Side-chain changes in a minibinder against an ATP-cone protein

The target is an ATP-cone domain-containing protein from Methanobacteriales.

Target sequence: MNVIKRRGFREPYEPSKIRASLEKAAIDAGYSPEEKREIIERVYETVKKKIEVEEEIKSDTIRACLLTELDRCEPYIAKSWRRFEKKYKK

Starting binder sequence: GRKEVMERAQQYFSEGALSRFVRIAKVAQKDPEKGLEELKIFVKKLARLRFDGDLEGLKDFLMIVFDDFEKSDDKELSLNGKILKILLRQVN

All structures and effects here come from comparing computed models of the interface, and none is measured.

The first mutant, p.Arg50Asn, is predicted to destabilize the complex greatly. In the starting design, Arg50 on binder helix 3 forms a salt bridge with target Asp28 and lies against target Phe84 and Lys24, despite the lysine's like charge. Asparagine is short and neutral, so it probably cannot replace these contacts, and the mutant has no reliable placement on the target.

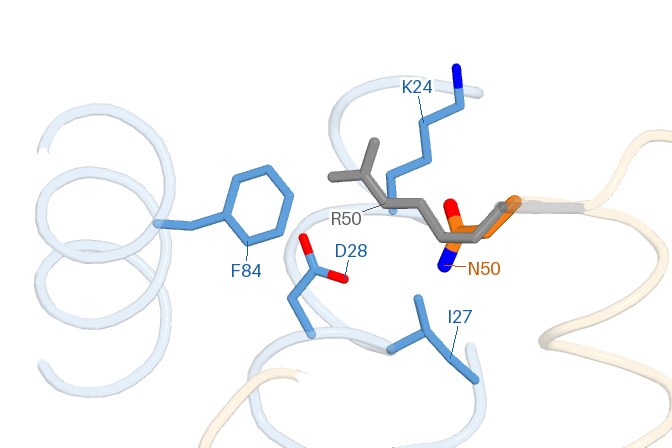
The p.Arg50Asn mutant laid onto the starting pose, with the old side chain gray, the new one orange, and target Lys24, Ile27, Asp28 and Phe84 blue. These views use one predicted model apiece and draw its polar contacts as dashes; the description keeps to bonds found in a majority of the models.

The calculation also strongly disfavors p.Leu49Glu. Leu49, on binder helix 3, nestles among target Glu23, Lys24, Ile27 and Pro33. The mutant's binding mode is uncertain, but glutamate would plausibly bury a charge against nonpolar surface and repel Glu23.

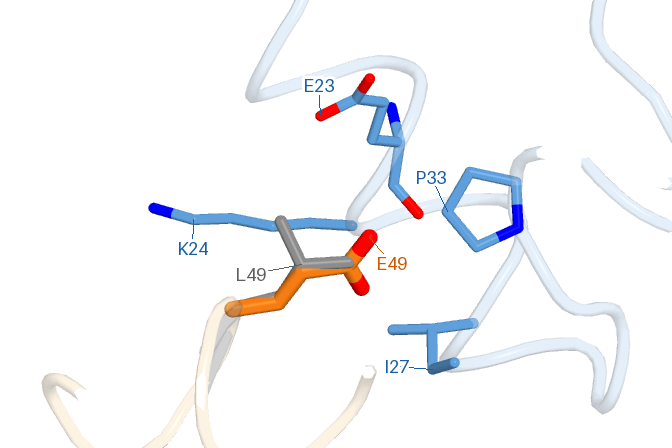
The p.Leu49Glu mutant overlaid on the starting pose, with target Glu23, Lys24, Ile27 and Pro33.

On binder helix 1, p.Gln11His is disfavored. Gln11 only grazes target Tyr88, yet the histidine mutant cannot be placed with confidence. So light a contact does not explain the loss.

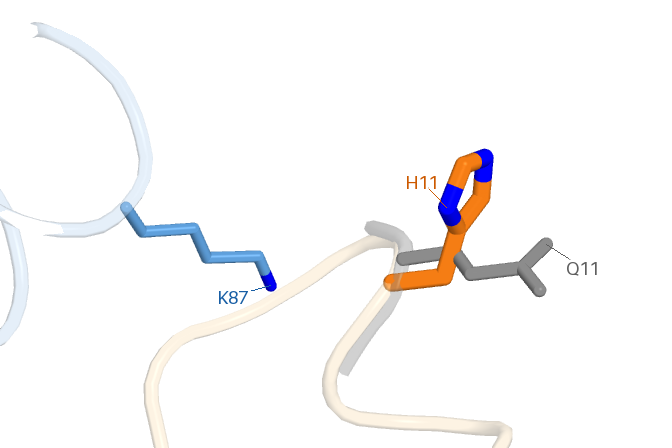
The p.Gln11His site beside target Lys87.

A large destabilization is predicted for p.Arg20His. From binder helix 2, Arg20 rests on target Gly30, hydrogen-bonds to its backbone and pairs with target Glu35. Histidine, shorter and mostly uncharged, is unlikely to span these partners, and no dependable arrangement emerges.

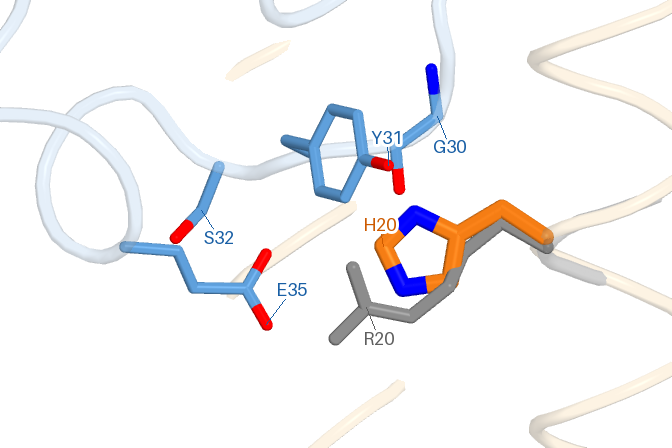
The p.Arg20His mutant superposed on the starting pose, with target Gly30, Tyr31, Ser32 and Glu35.

The mutation p.Phe42Tyr is predicted to stabilize the complex. Phe42, on binder helix 3, covers target Ile27 and Gly30. Tyrosine keeps that packing, extends it to target Tyr31 and hydrogen-bonds to the Ile27 backbone. These gains apparently outweigh the loss of a salt bridge between binder Arg48 and target Glu23. This mutant becomes the incumbent, the best design so far and the basis for further mutations.

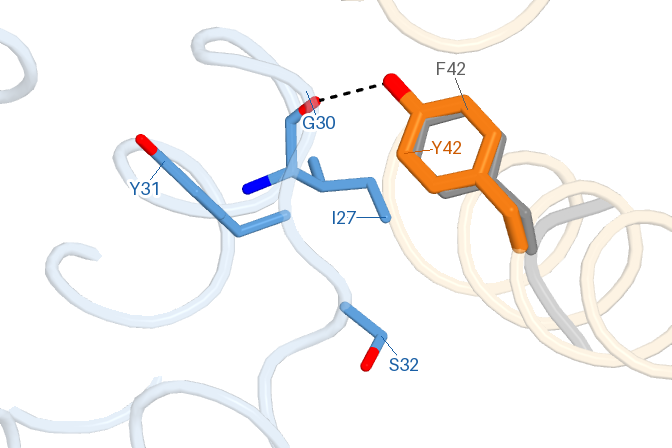
The p.Phe42Tyr site with target Ile27, Gly30, Tyr31 and Ser32.

One helical turn along, p.Leu46Tyr is favored by the calculation and joins Tyr42 in the incumbent. Both leucine and tyrosine lean on target Ile27. The broader ring may cover this nonpolar side chain more fully, although no new partner accounts for the gain.

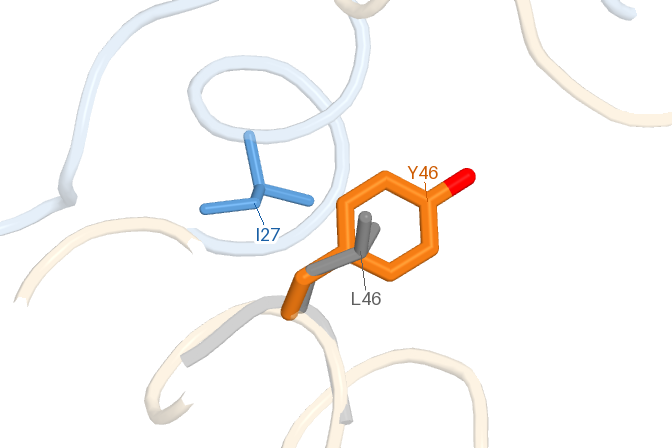
The p.Leu46Tyr site beside target Ile27.

With p.Tyr42Ile, the complex is predicted to be much less stable. Isoleucine has neither the hydroxyl for bonding to the target Ile27 backbone nor a flat ring to lay over target Gly30 and Tyr31. Those losses are the likely cause, though the mutant's position is unresolved.

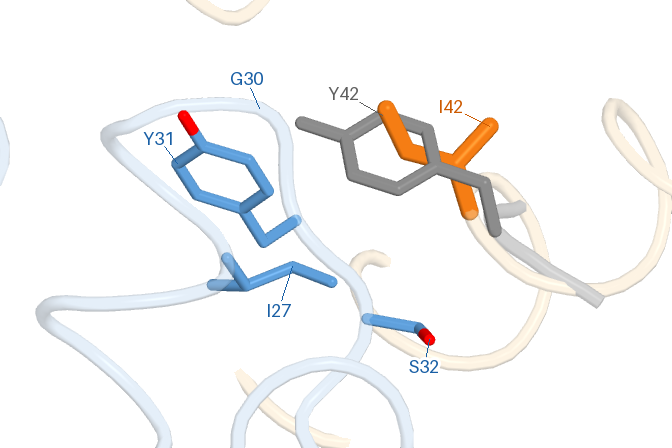
The p.Tyr42Ile mutant laid onto the incumbent's pose, with target Ile27, Gly30, Tyr31 and Ser32.

At the same position, p.Tyr42Arg is heavily disfavored, again without a trustworthy binding mode. Arginine is long and can donate hydrogen bonds, but it is flexible and charged. The patch around target Ile27 and Gly30 seems to prefer a neutral aromatic ring.

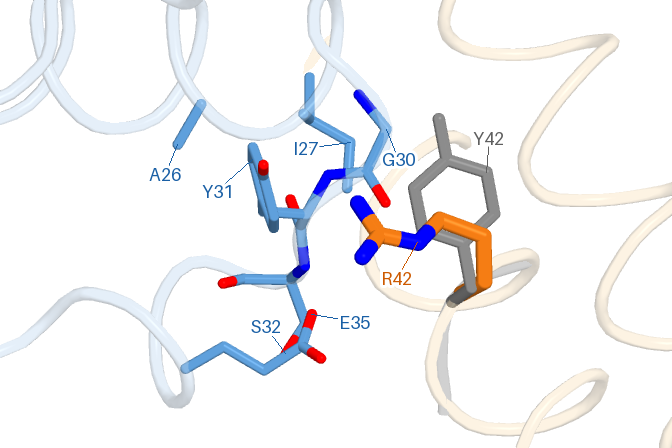
The p.Tyr42Arg mutant overlaid on the incumbent's pose, with target residues including Ile27, Gly30, Tyr31 and Glu35.

The mutation p.Arg20Met is predicted to destabilize the complex severely, and the mutant's contacts are uncertain. Methionine resembles the aliphatic stem of arginine but cannot pair with target Glu35 or donate a hydrogen bond to target Gly30. This points to the charged tip as the useful part.

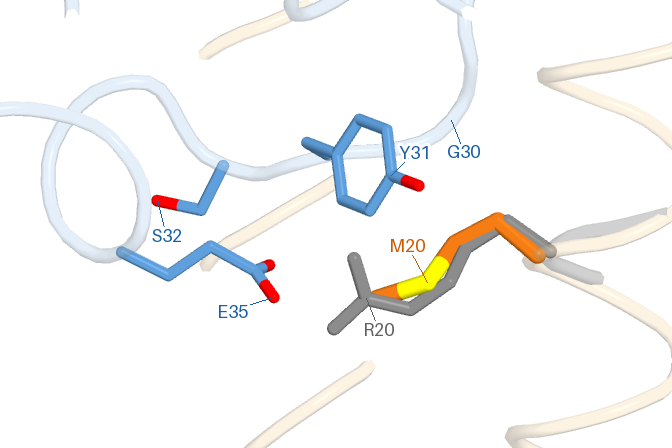
The p.Arg20Met site with target Gly30, Tyr31, Ser32 and Glu35.

The calculation strongly disfavors p.Arg50Trp. Tryptophan lies against target Lys24, Asp28, Phe84 and Tyr88 and hydrogen-bonds to the Lys24 backbone, but the salt bridge to Asp28 is gone. Elsewhere, binder Glu15 loses its bridge to target Arg83, and binder Lys45 shifts onto target Ile27, giving up the packing and salt bridge it has with target Glu34 in the incumbent. Wider packing appears to be poor compensation for the lost charge pairs.

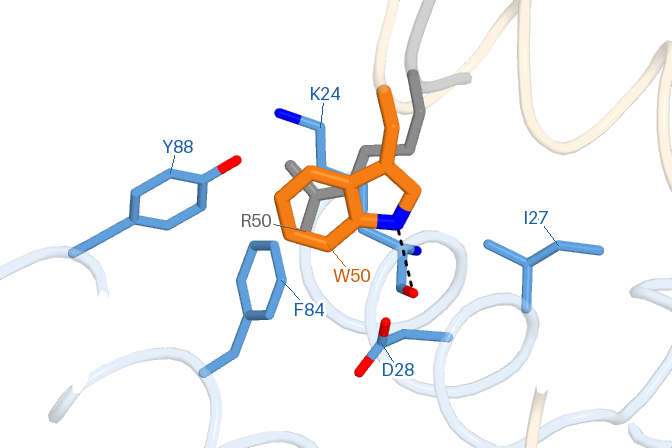
The p.Arg50Trp site among target Lys24, Ile27, Asp28, Phe84 and Tyr88.

In binder helix 2, p.Glu15Gly is predicted to destabilize the complex. Glutamate pairs with target Arg83, whereas glycine makes no lasting contact. The missing salt bridge is a likely reason, and glycine may also loosen the helix.

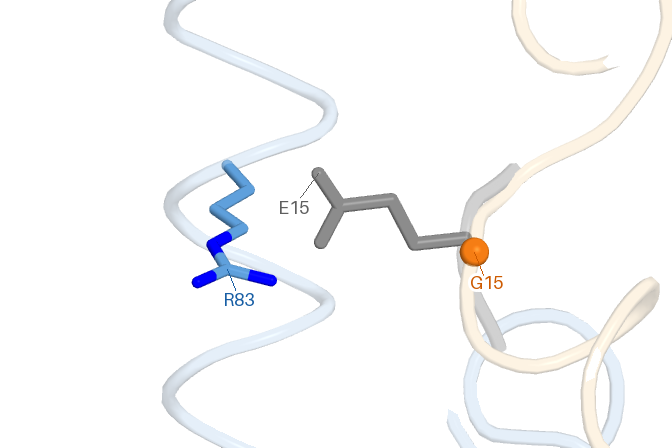
The p.Glu15Gly site beside target Arg83.

The mutant p.Arg50Lys is disfavored by a wide margin and cannot be positioned reliably. Lysine retains the positive charge, so charge alone seems insufficient. Taken with asparagine and tryptophan, it suggests that arginine's reach and flat guanidinium group let it engage target Asp28 and Phe84 together.

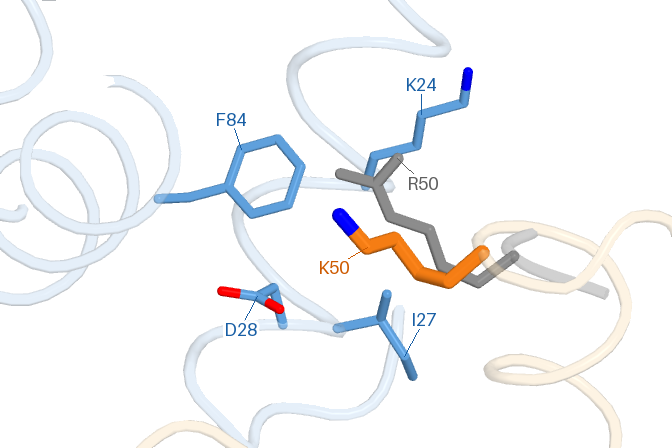
The p.Arg50Lys site with target Lys24, Ile27, Asp28 and Phe84.

Predicted stability is essentially unchanged by p.Ser14Asn, so the incumbent keeps serine. Ser14, in the loop between binder helices 1 and 2, hydrogen-bonds to the backbone of target Asp28. Asparagine merely brushes target Asp28 and Phe84, which suggests that the bond contributes little.

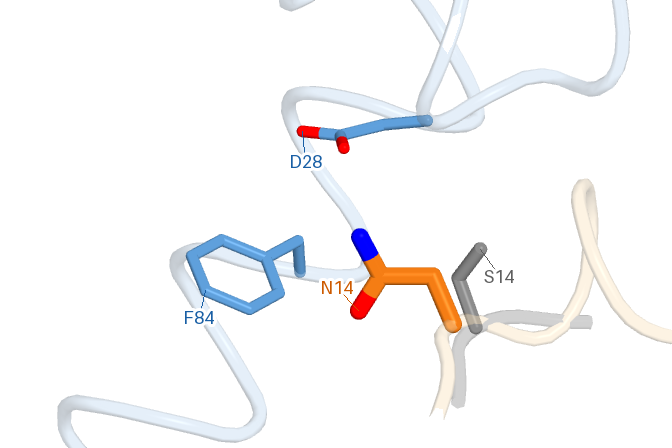
The p.Ser14Asn site near target Asp28 and Phe84.

On binder helix 2, p.Ala17Lys is predicted to be highly destabilizing. Alanine sits just within reach of target Asp28 and Gly30. The mutant has no well-defined placement, but a long, charged side chain may simply not fit there. A light contact need not mean spare room.

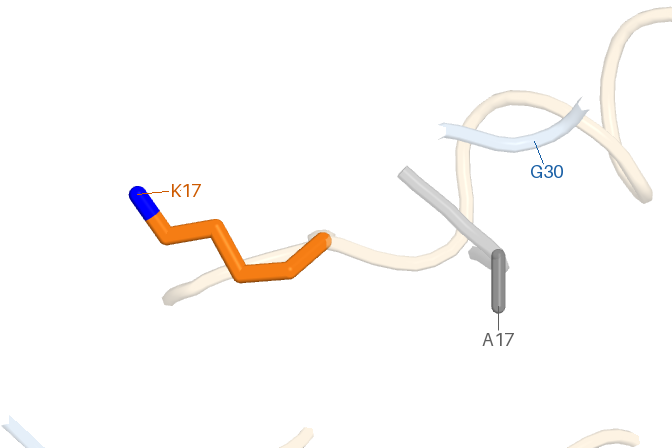
The p.Ala17Lys mutant superposed on the incumbent's pose, with target Gly30.

The calculation favors p.Lys45Ala, which is carried forward with Tyr42 and Tyr46. Lys45, on binder helix 3, lies along target Pro33 and Glu34 and forms a salt bridge with the latter. Alanine only skims target Ile27 and Pro33, while binder Arg48 regains its bridge to target Glu23. The small, helix-friendly residue may let its neighbors settle better, so a salt bridge is not always worth keeping.

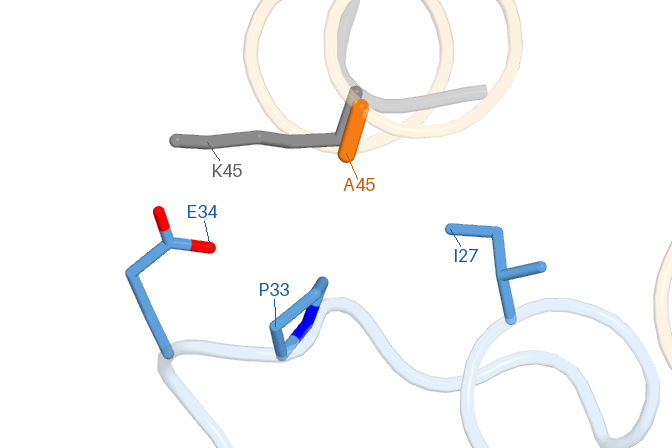
The p.Lys45Ala site with target Ile27, Pro33 and Glu34.

The mutation p.Gln11Met is neither favored nor disfavored, and it is not retained. In this background neither side chain holds a persistent target contact. Binder Gln10 gains a hydrogen bond to target Lys87 and binder Arg48 a salt bridge to target Glu34, without a clear net benefit.

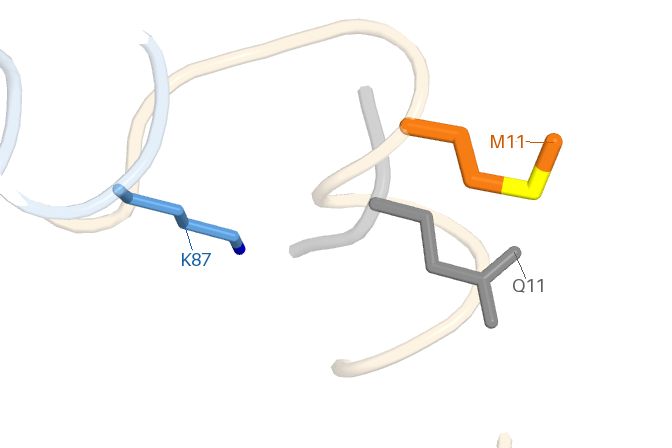
The p.Gln11Met site beside target Lys87.

For p.Leu49Arg, the prediction is a less stable complex. Arginine touches target Ala20, Glu23 and Ile27 and forms a salt bridge with Glu23, but gives up leucine's packing against target Lys24 and Pro33. The new charge pair may explain why the penalty is milder than for glutamate, yet both mutants suggest that this site prefers a nonpolar side chain.

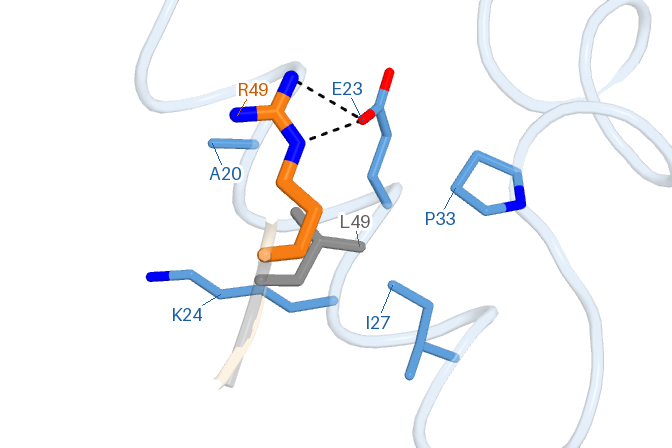
The p.Leu49Arg site among target Ala20, Glu23, Lys24, Ile27 and Pro33.

The calculation is largely indifferent to p.Ser14Ala, and the incumbent stands. Alanine replaces the hydrogen bond to the target Asp28 backbone with simple packing against that residue. As with asparagine, the serine hydroxyl looks dispensable.

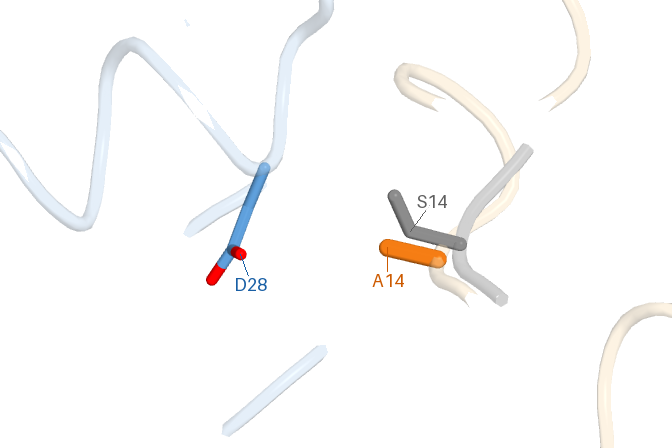
The p.Ser14Ala site beside target Asp28.

The mutation p.Arg20Val is predicted to destabilize the complex greatly. Valine still rests on target Gly30, but loses the hydrogen bond to its backbone and the salt bridge to target Glu35. Together with histidine and methionine, this implies that packing cannot substitute for arginine's polar contacts.

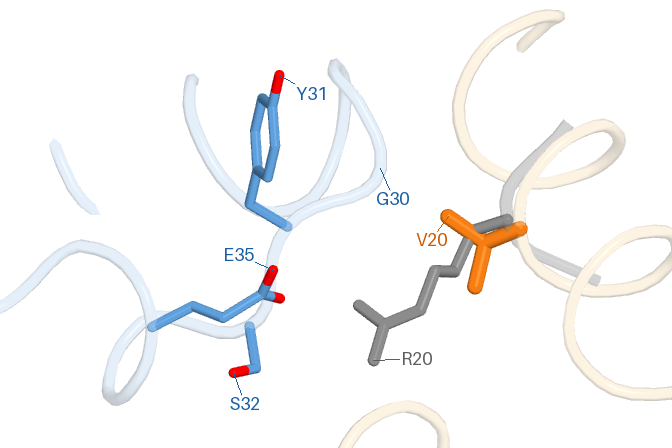
The p.Arg20Val site with target Gly30, Tyr31, Ser32 and Glu35.

The best design of the series is p.Phe42Tyr/p.Lys45Ala/p.Leu46Tyr. The calculation strongly favors it over the start, and its interface is modelled with confidence.

Final binder sequence: GRKEVMERAQQYFSEGALSRFVRIAKVAQKDPEKGLEELKIYVKAYARLRFDGDLEGLKDFLMIVFDDFEKSDDKELSLNGKILKILLRQVN

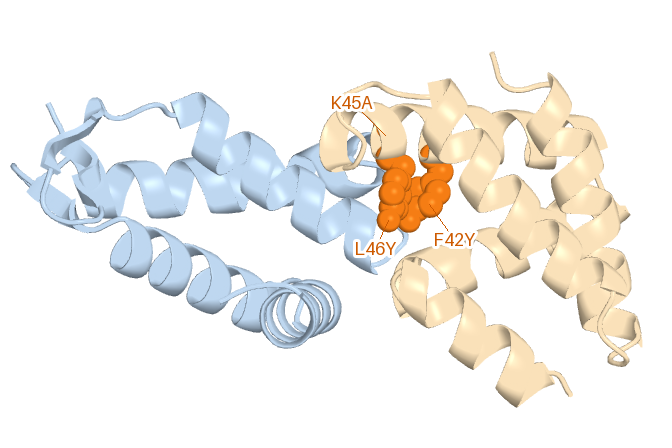
The whole final complex, with the target pale blue, the binder pale orange and the side chains that differ from the start as orange spheres.

Against this target, the predictions favor a binder that covers target Ile27 and its surroundings with aromatic and nonpolar side chains. Binder Tyr42 combines a ring with a hydrogen bond to the target backbone, Tyr46 also rests on Ile27, and Leu49 extends the packing to target Lys24 and Pro33. Nearby, at binder position 45, alanine is preferred to lysine.

Around this patch, the predictions favor specific charge pairs. Binder Arg20 reaches target Glu35 and the Gly30 backbone, binder Arg50 engages target Asp28 and Phe84, and binder Glu15 makes a less critical bridge to target Arg83. Binder Gln10 and Arg48 also make polar contacts, though no mutant tests them directly. Binder position 14 accepts serine, alanine or asparagine, and position 11 tolerates methionine, while histidine there is disfavored.

The binder changes that the predictions advise against are replacing Arg20 or Arg50 (the latter even with lysine), removing the ring at 42, putting a charge at 49, trimming Glu15 to glycine and enlarging Ala17 to lysine.